Fitting a nanobody to a Streptomyces Aha1-like domain

How can a binder cover greasy side chains while satisfying the charged groups right beside them? That is the problem posed by this site on an Activator of Hsp90 ATPase homologue 1/2-like C-terminal domain-containing protein from an unclassified Streptomyces. Its helices and strands present aromatic rings and methionines among several acidic residues. Every structure and binding outcome here is computed, and none is measured.

Target sequence: MWRAWTEPDRLPHWFGPVLKGIPGPDVEYVLEGRGAHGDTIVCRVLSWEPSTRLRVTWRYTGETESELRLDLSPTEDGGTRLLLEHVGFGPEADPVDYAAGWHMYTDNLEAHLAGTPGVADSDARWMELMPVYAAASAD

Starting nanobody: QVQLVESGGGLVQSGDSLRLSCTASGRTFSDLFMGWYRQAPGKRRELVADISRSDLIYYADSVKGRFTISRDNTKDTVYLQMNSLKPEDTAVYYCNAREYEDFKSYWGKGTQVTVSS

In silico complex, binder last:
């Protein structure tokens, strides 16, 4: 789990490539944006506790800087539980859109860690998720 | 940036039909997931219909059998054919677009649909 979030050779398998830098204590690094060409995600490490806790800033192109919070804990079967919180969104970002996106990417992460193929029909998976997150919209 | 322009809203009577259109610009339309949402006064915005890049379709239960979503990639346009309209279909209808695997979606300004009894 920890290595999947922090190693540039693992990130492309479930999320996307690191364009600049290497994740580490007090380091700034840049991820490729997951949409329009030329978008980036600037991350700055706020807390680095290997295999336990990661706190990073998250600044997607055109958005106010937010915070991604990861907490890792062992499970009874010897696996790892991930608690993911994404907070501090500005008006340019919709928390519901991020929740849907993180659900899809954490599905890819589970497949990567299990050594299985990712979501085979991503369009179908997205069509399953949108009604769920649309119903959760607070407007 | 994706820009969305809705048209086709209006005032109609119960049992009438309307066809909404939404034209997209700023990105390759064939790569977009397109959808229609609606919001009545004092209600939450709700998903009405979605269509994927590969023409997979979802309908809300309240509109199944009456509404049809379709897309024309040659005109960069998504449609909502609304048949057998009811007063409870009265709402502002919004076009929505999303690129695959993006954390962002895009919204039109909306078009008013009013169905009188």
């Amino acid at each position: 789990m920890w290595r999947a979030w922090t190693e540039p050779d693992r990130l492309p398998h479930w999320f996307g490539p690191v364009l600049k830098g290497i994740p580490g204590p007090d380091v700034e690094y840049v991820l490729e944006g997951r949409g329009a060409h030329g978008d980036t995600i600037v991350c700055r490490v706020l807390s680095w506790e290997p295999s336990t806790r990661l706190r990073v800033t998250w600044r997607y192109t055109g958005e106010t800087e937010s915070e991604l919070r990861l907490d890792l804990s062992p499970t009874e079967d010897g696996g790892t539980r991930l608690l993911l919180e994404h907070v501090g969104f500005g008006p340019e970002a919709d928390p519901v859109d991020y929740a849907a996106g993180w659900h899809m990417y954490t599905d890819n992460l589970e497949a990567h860690l299990a050594g299985t193929p990712g979501v085979a029909d991503s369009d179908a998976r997205w069509m399953e998720l949108m009604p769920v997150y649309a119903a959760a919209s607070a407007d | 940036q994706v820009q969305l322009v809705e048209s086709g809203g209006g005032l109609v009577q119960s049992g009438d039909s309307l066809r909404l259109s939404c034209t997209a610009s700023g990105r390759t339309f064939s790569d977009l997931f397109m959808g229609w949402y609606r919001q009545a006064p004092g209600k939450r915005r709700e998903l009405v219909a979605d269509i994927s890049r590969s023409d997979l379709i979802y309908y809300a239960d309240s509109v199944k059998g009456r509404f049809t979503i379709s897309r024309d990639n040659t005109k960069d346009t998504v449609y909502l054919q609304m048949n057998s309209l009811k007063p409870e279909d009265t709402a502002v209808y919004y076009c929505n677009a999303r690129e695959y695997e993006d954390f962002k979606s895009y919204w039109g300004k909306g078009t008013q649909v009013t169905v009188s009894s």

Numbering runs sequentially along each chain, without an antibody scheme. Substitutions are always in the nanobody, and each candidate is compared with the template, the best design so far.

What does Y58H, a smaller ring in CDR2, do to the starting design?

Result: Predicted affinity is about the same, and the template stays. Y58 rests against target P131, whereas histidine only grazes P131 and M127. A few contacts elsewhere also lapse, so this ring's close fit seems to matter little.

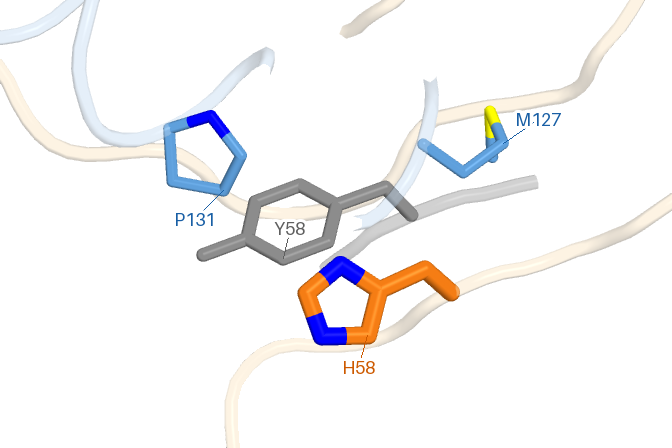
Y58H beside target M127 and P131, with the old side chain gray, the new one orange and target residues blue. Each close-up shows one of several predicted models, with close polar atoms joined by dashes; the description keeps to bonds found in a majority of the models.

How does R98H, at the base of CDR3, fare?

Result: It is predicted to bind better and becomes the template. Arginine forms a salt bridge and a backbone hydrogen bond with target D97 and touches W126; histidine keeps only the W126 contact. Binder L47 and D50 gain contact with target M130, while a few other contacts fade. The compact ring may let the nanobody settle differently, and the salt bridge appears dispensable.

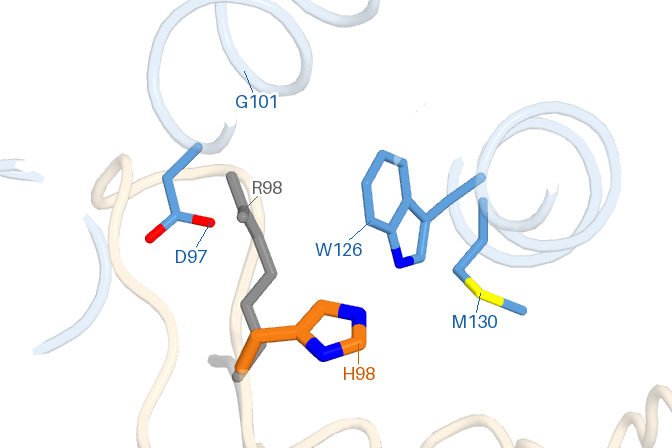
R98H with target D97, G101, W126 and M130.

What about S54K and Y58P in CDR2, together with Y100D in CDR3?

Result: Predicted affinity is far lower, and the model cannot place the nanobody reliably. In the template, S54 brushes target D123, Y58 lies on M130 and P131, and Y100 covers M104, S122 and W126. An aspartate on that largely nonpolar patch could be costly, as could proline in a strand, but their effects cannot be separated.

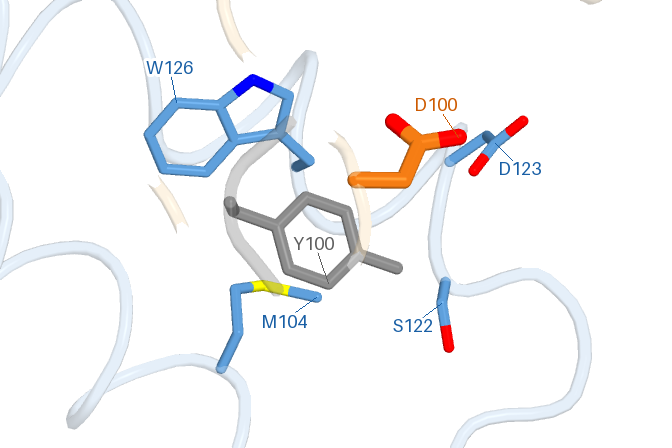
Y100D, laid onto the template's pose, with target M104, S122, D123 and W126.

Does S54T, adding one methyl group in CDR2, make a difference?

Result: Predicted binding is essentially unchanged, so serine stays. Threonine turns a glancing contact with target D123 into side-chain and backbone hydrogen bonds. Such bonds may gain little when they replace bonds to water.

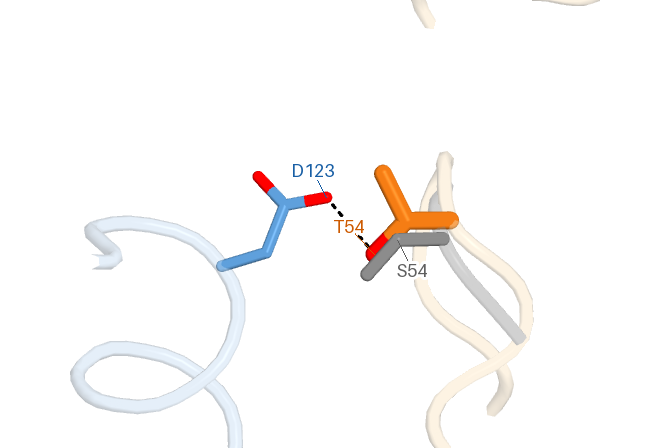
S54T next to target D123.

What happens when F33Y in CDR1 joins Y100W and F103M in CDR3?

Result: The combination is computed to be favorable, and all three pass into the template. Y33 keeps phenylalanine's contacts with target D123, W126 and M127, and its hydroxyl adds a hydrogen bond to D123. Binder S52 and S54 now bond to that aspartate too. W100 retains target M104 and W126 and trades S122 for Y105. M103 still touches target Y98, G101, W102 and Y105 but loses F15, W58 and Y60. This candidate alone cannot apportion the credit.

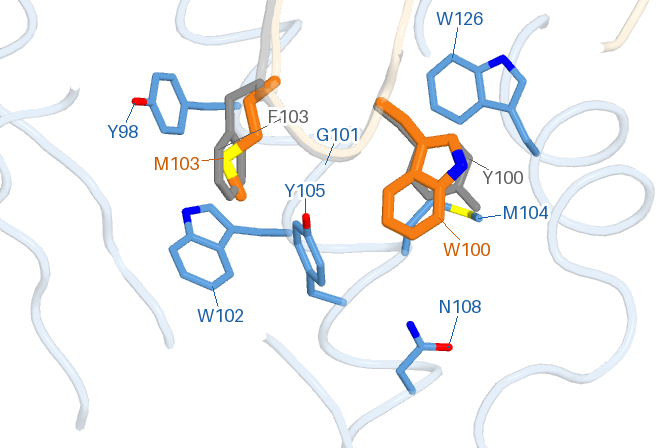
F103M and Y100W among target Y98, G101, W102, M104, Y105 and W126.

How does E101N, a shorter, neutral side chain in CDR3, compare?

Result: It is predicted to bind far worse, with no dependable binding arrangement. E101 lies against target R34, and its backbone hydrogen-bonds to Y105. Asparagine may lack the reach or charge to suit that arginine, though the contacts do not explain so large a drop.

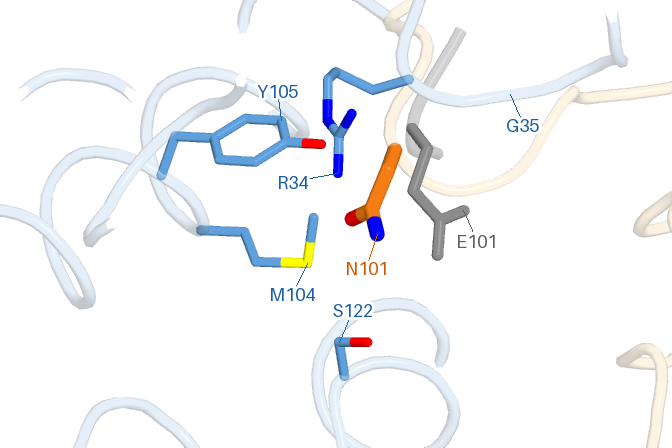
E101N near target R34, G35, M104 and Y105.

And S52A in CDR2, combined with E101K and S105E in CDR3?

Result: This set is computed to be strongly unfavorable, leaving the docking uncertain. Alanine removes the hydroxyl that bonds to target D123. Lysine would bring positive charge toward target R34, and glutamate would put negative charge where serine bonds to D97. Any of these could contribute.

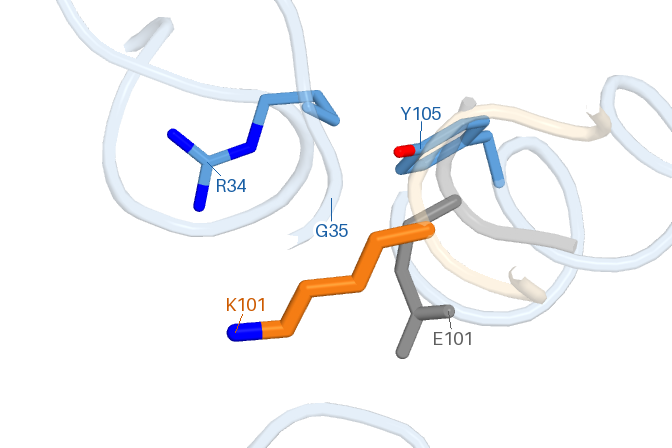
E101K, laid onto the template's pose, with target R34, G35 and Y105.

What of E101D, which keeps the charge on a shorter side chain?

Result: Predicted affinity is much lower, and no convincing complex emerges. Negative charge near target R34 is evidently not enough. Since aspartate and asparagine are both a carbon shorter than glutamate, length may matter, either for reaching R34 or for shaping the loop beside target Y105.

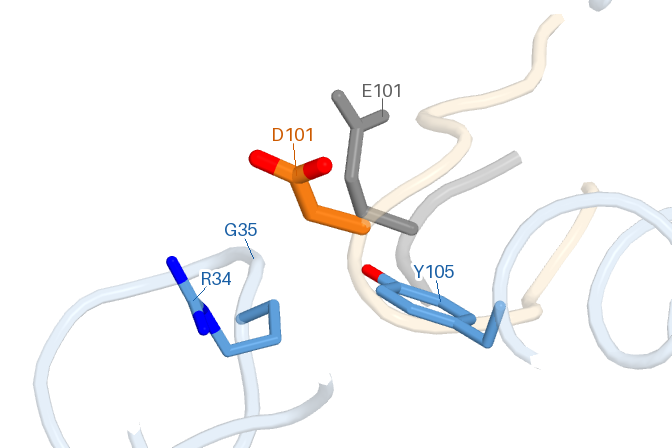
E101D with target R34, G35 and Y105.

How do the bulkier D50W, S52L and S54W fare in CDR2?

Result: Together they are predicted to diminish binding sharply, and the nanobody's position becomes unclear. D50 sits against target M127 and M130, while both serines hydrogen-bond to D123. The substitutions remove those hydroxyls and probably crowd the helix, although no single one can be blamed.

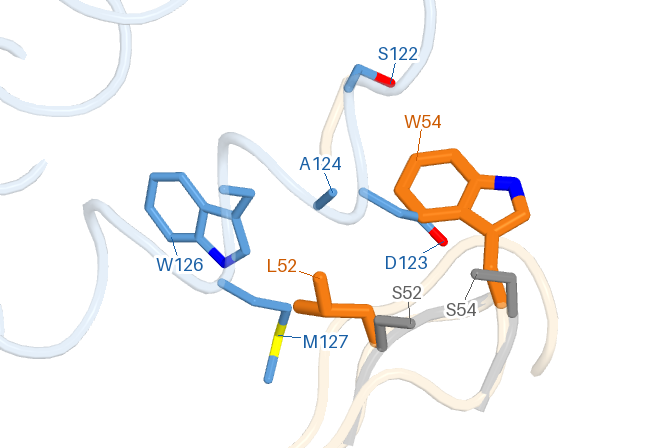
S54W and S52L, laid onto the template's pose, along target S122, D123, A124, W126 and M127.

What does M103F, returning to the starting residue in CDR3, do?

Result: It is predicted to boost binding and gives the new template. Phenylalanine keeps methionine's four partners and regains target F15, W58 and Y60, while binder R27 and Y33 shed some contacts. A flat ring seems to fill this aromatic pocket better than a flexible chain. The earlier gain therefore probably came from F33Y, Y100W or both.

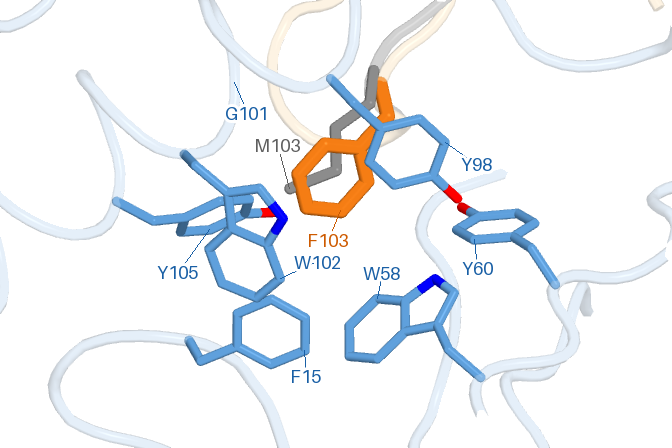
M103F among target F15, W58, Y60, Y98, G101, W102 and Y105.

What follows from F103I, a branched hydrophobic residue at the same position?

Result: This candidate is predicted to bind much worse, without a trustworthy placement. Isoleucine is shorter and branches next to the backbone, so it may neither reach target F15, W58 and Y60 nor slip past G101 as unbranched methionine can.

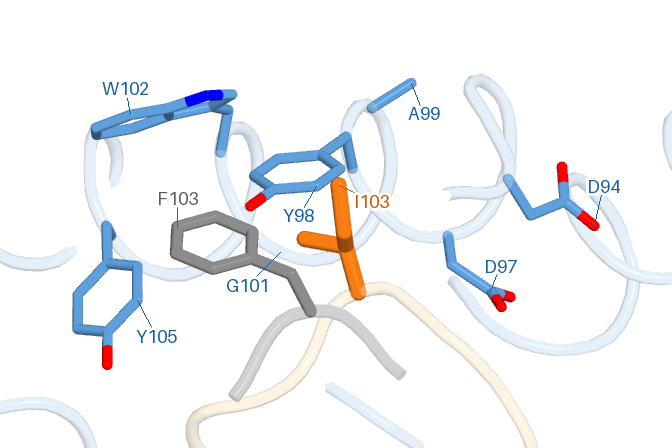
F103I, laid onto the template's pose, near target Y98, G101, W102 and Y105.

How about S52K and Y58M in CDR2, with K104L in CDR3?

Result: The trio is computed to be highly unfavorable, and the complex is poorly defined. It removes the S52 hydroxyl that bonds to target D123, the Y58 ring over M130 and P131, and the K104 salt bridge to E63. Lysine could in principle pair with D123 but may be too long here. The individual costs remain unknown.

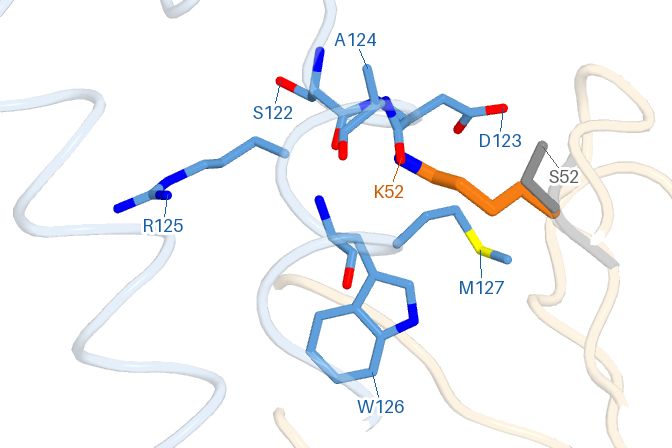
S52K, laid onto the template's pose, beside target D123, A124, W126 and M127.

What is the effect of S105G, near the end of CDR3?

Result: Predicted affinity is lower. Serine bonds to target D97 through both backbone and hydroxyl, and glycine keeps only the backbone bond. New contacts from binder H98 to target D97 and from binder Y37 to target M130 do not compensate. The missing hydroxyl or a looser loop may be responsible.

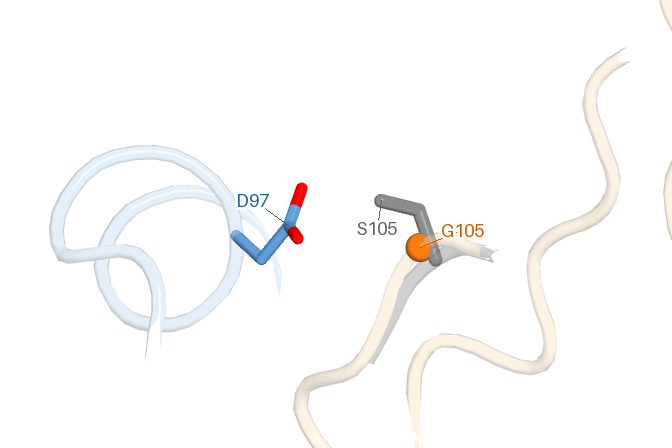
S105G next to target D97.

How does D102P, in the middle of CDR3, turn out?

Result: It is predicted to diminish binding greatly, and the model settles on no reliable fit. D102 only skims target R34 and Y60, so lost contacts explain little. Proline restricts the backbone and may distort the loop that positions binder E101 and F103.

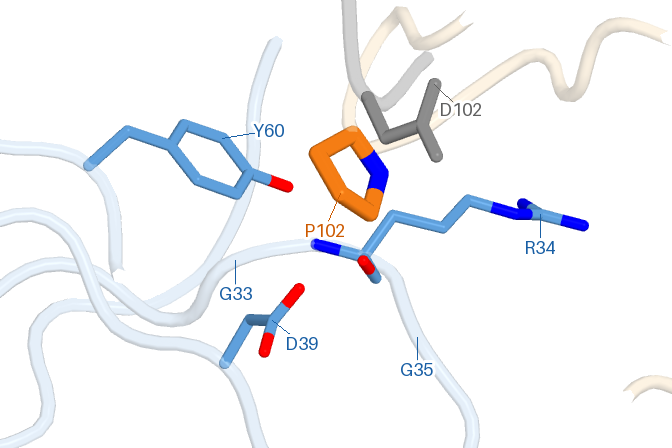
D102P, laid onto the template's pose, near target R34, G35 and Y60.

And F103W, with its larger ring system?

Result: Predicted affinity is far lower, with the binding geometry left in doubt. Phenylalanine already touches seven target residues, from F15 and W58 to W102 and Y105. The pocket probably has no room for a second, fused ring.

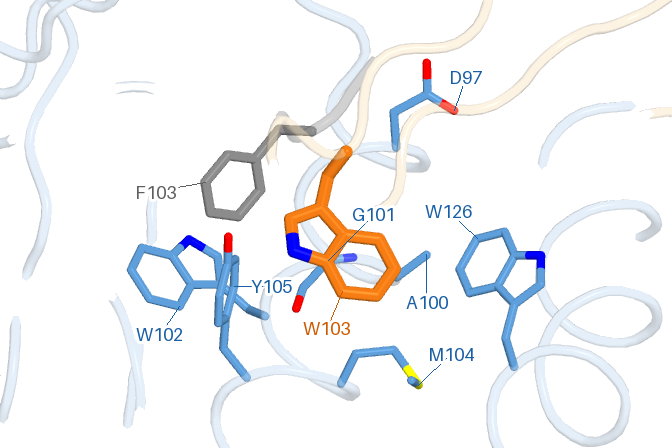
F103W, laid onto the template's pose, near target G101, W102, M104 and Y105.

What comes of R27K in CDR1 alongside E101L and F103P in CDR3?

Result: The candidate is predicted to bind far worse and cannot be docked with confidence. R27 touches only target G35, and lysine preserves its charge. Losing the glutamate beside target R34 and the ring in the pocket are likelier causes, given the single substitutions at those positions.

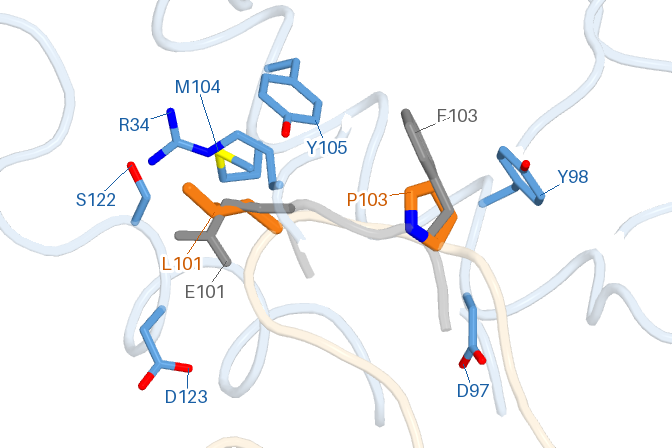
F103P and E101L with target R34, D97, Y98, M104 and Y105.

How do R27Y and Y33H in CDR1 perform with R53S in CDR2?

Result: The combination is computed to be unfavorable. Y27 extends its contact from target G35 to A36 and H37, and S53 bonds to D123 through its side chain where arginine uses its backbone. However, H33 retains only target W126, and both it and binder S52 lose their bonds to D123. That thinner network may outweigh the added contacts.

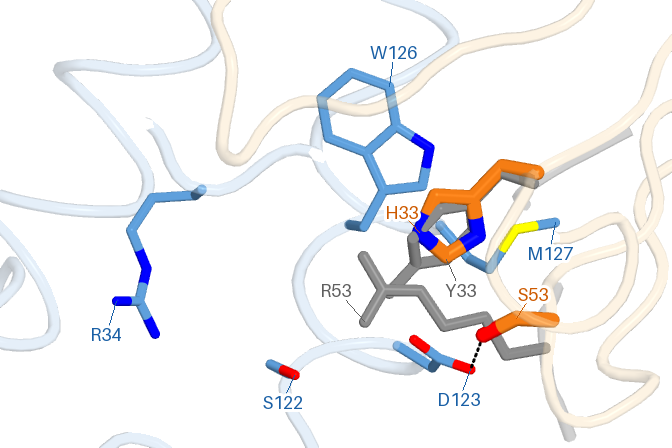
Y33H and R53S near target S122, D123, W126 and M127.

The best design overall is the template reached with M103F. It differs from the start by F33Y, R98H and Y100W, has a confidently modelled interface, and is predicted to bind far better.

Final nanobody: QVQLVESGGGLVQSGDSLRLSCTASGRTFSDLYMGWYRQAPGKRRELVADISRSDLIYYADSVKGRFTISRDNTKDTVYLQMNSLKPEDTAVYYCNAHEWEDFKSYWGKGTQVTVSS

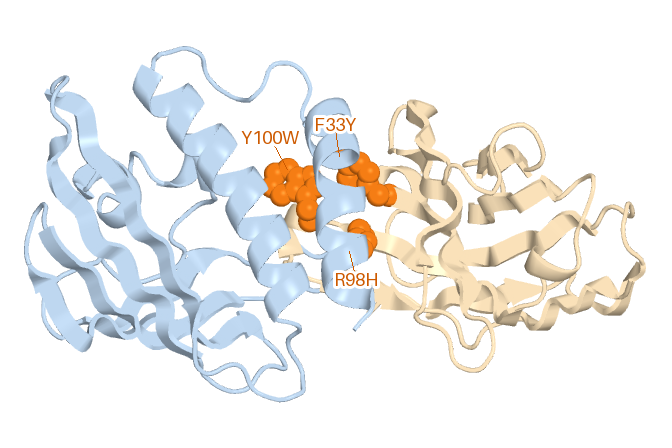
The final complex, target pale blue and binder pale orange, with side chains that differ from the start as orange spheres.

What, then, does this target want? The predictions favor phenylalanine at binder position 103 for the aromatic pocket, over methionine and far over isoleucine or tryptophan. They favor glutamate at 101 beside target R34 and Y105, serine at 105 for target D97, and histidine over arginine at 98 against target W126. Binder Y33 and W100 are supported as a pair, the first bonding to target D123 and the second covering M104, Y105 and W126. Small hydroxyl side chains at binder 52 and 54 appear to suit D123, while 54 tolerates threonine and 58 tolerates histidine. The predictions argue against shortening binder E101, putting proline at 102, or loading CDR2 with bulk where it meets the target's helix.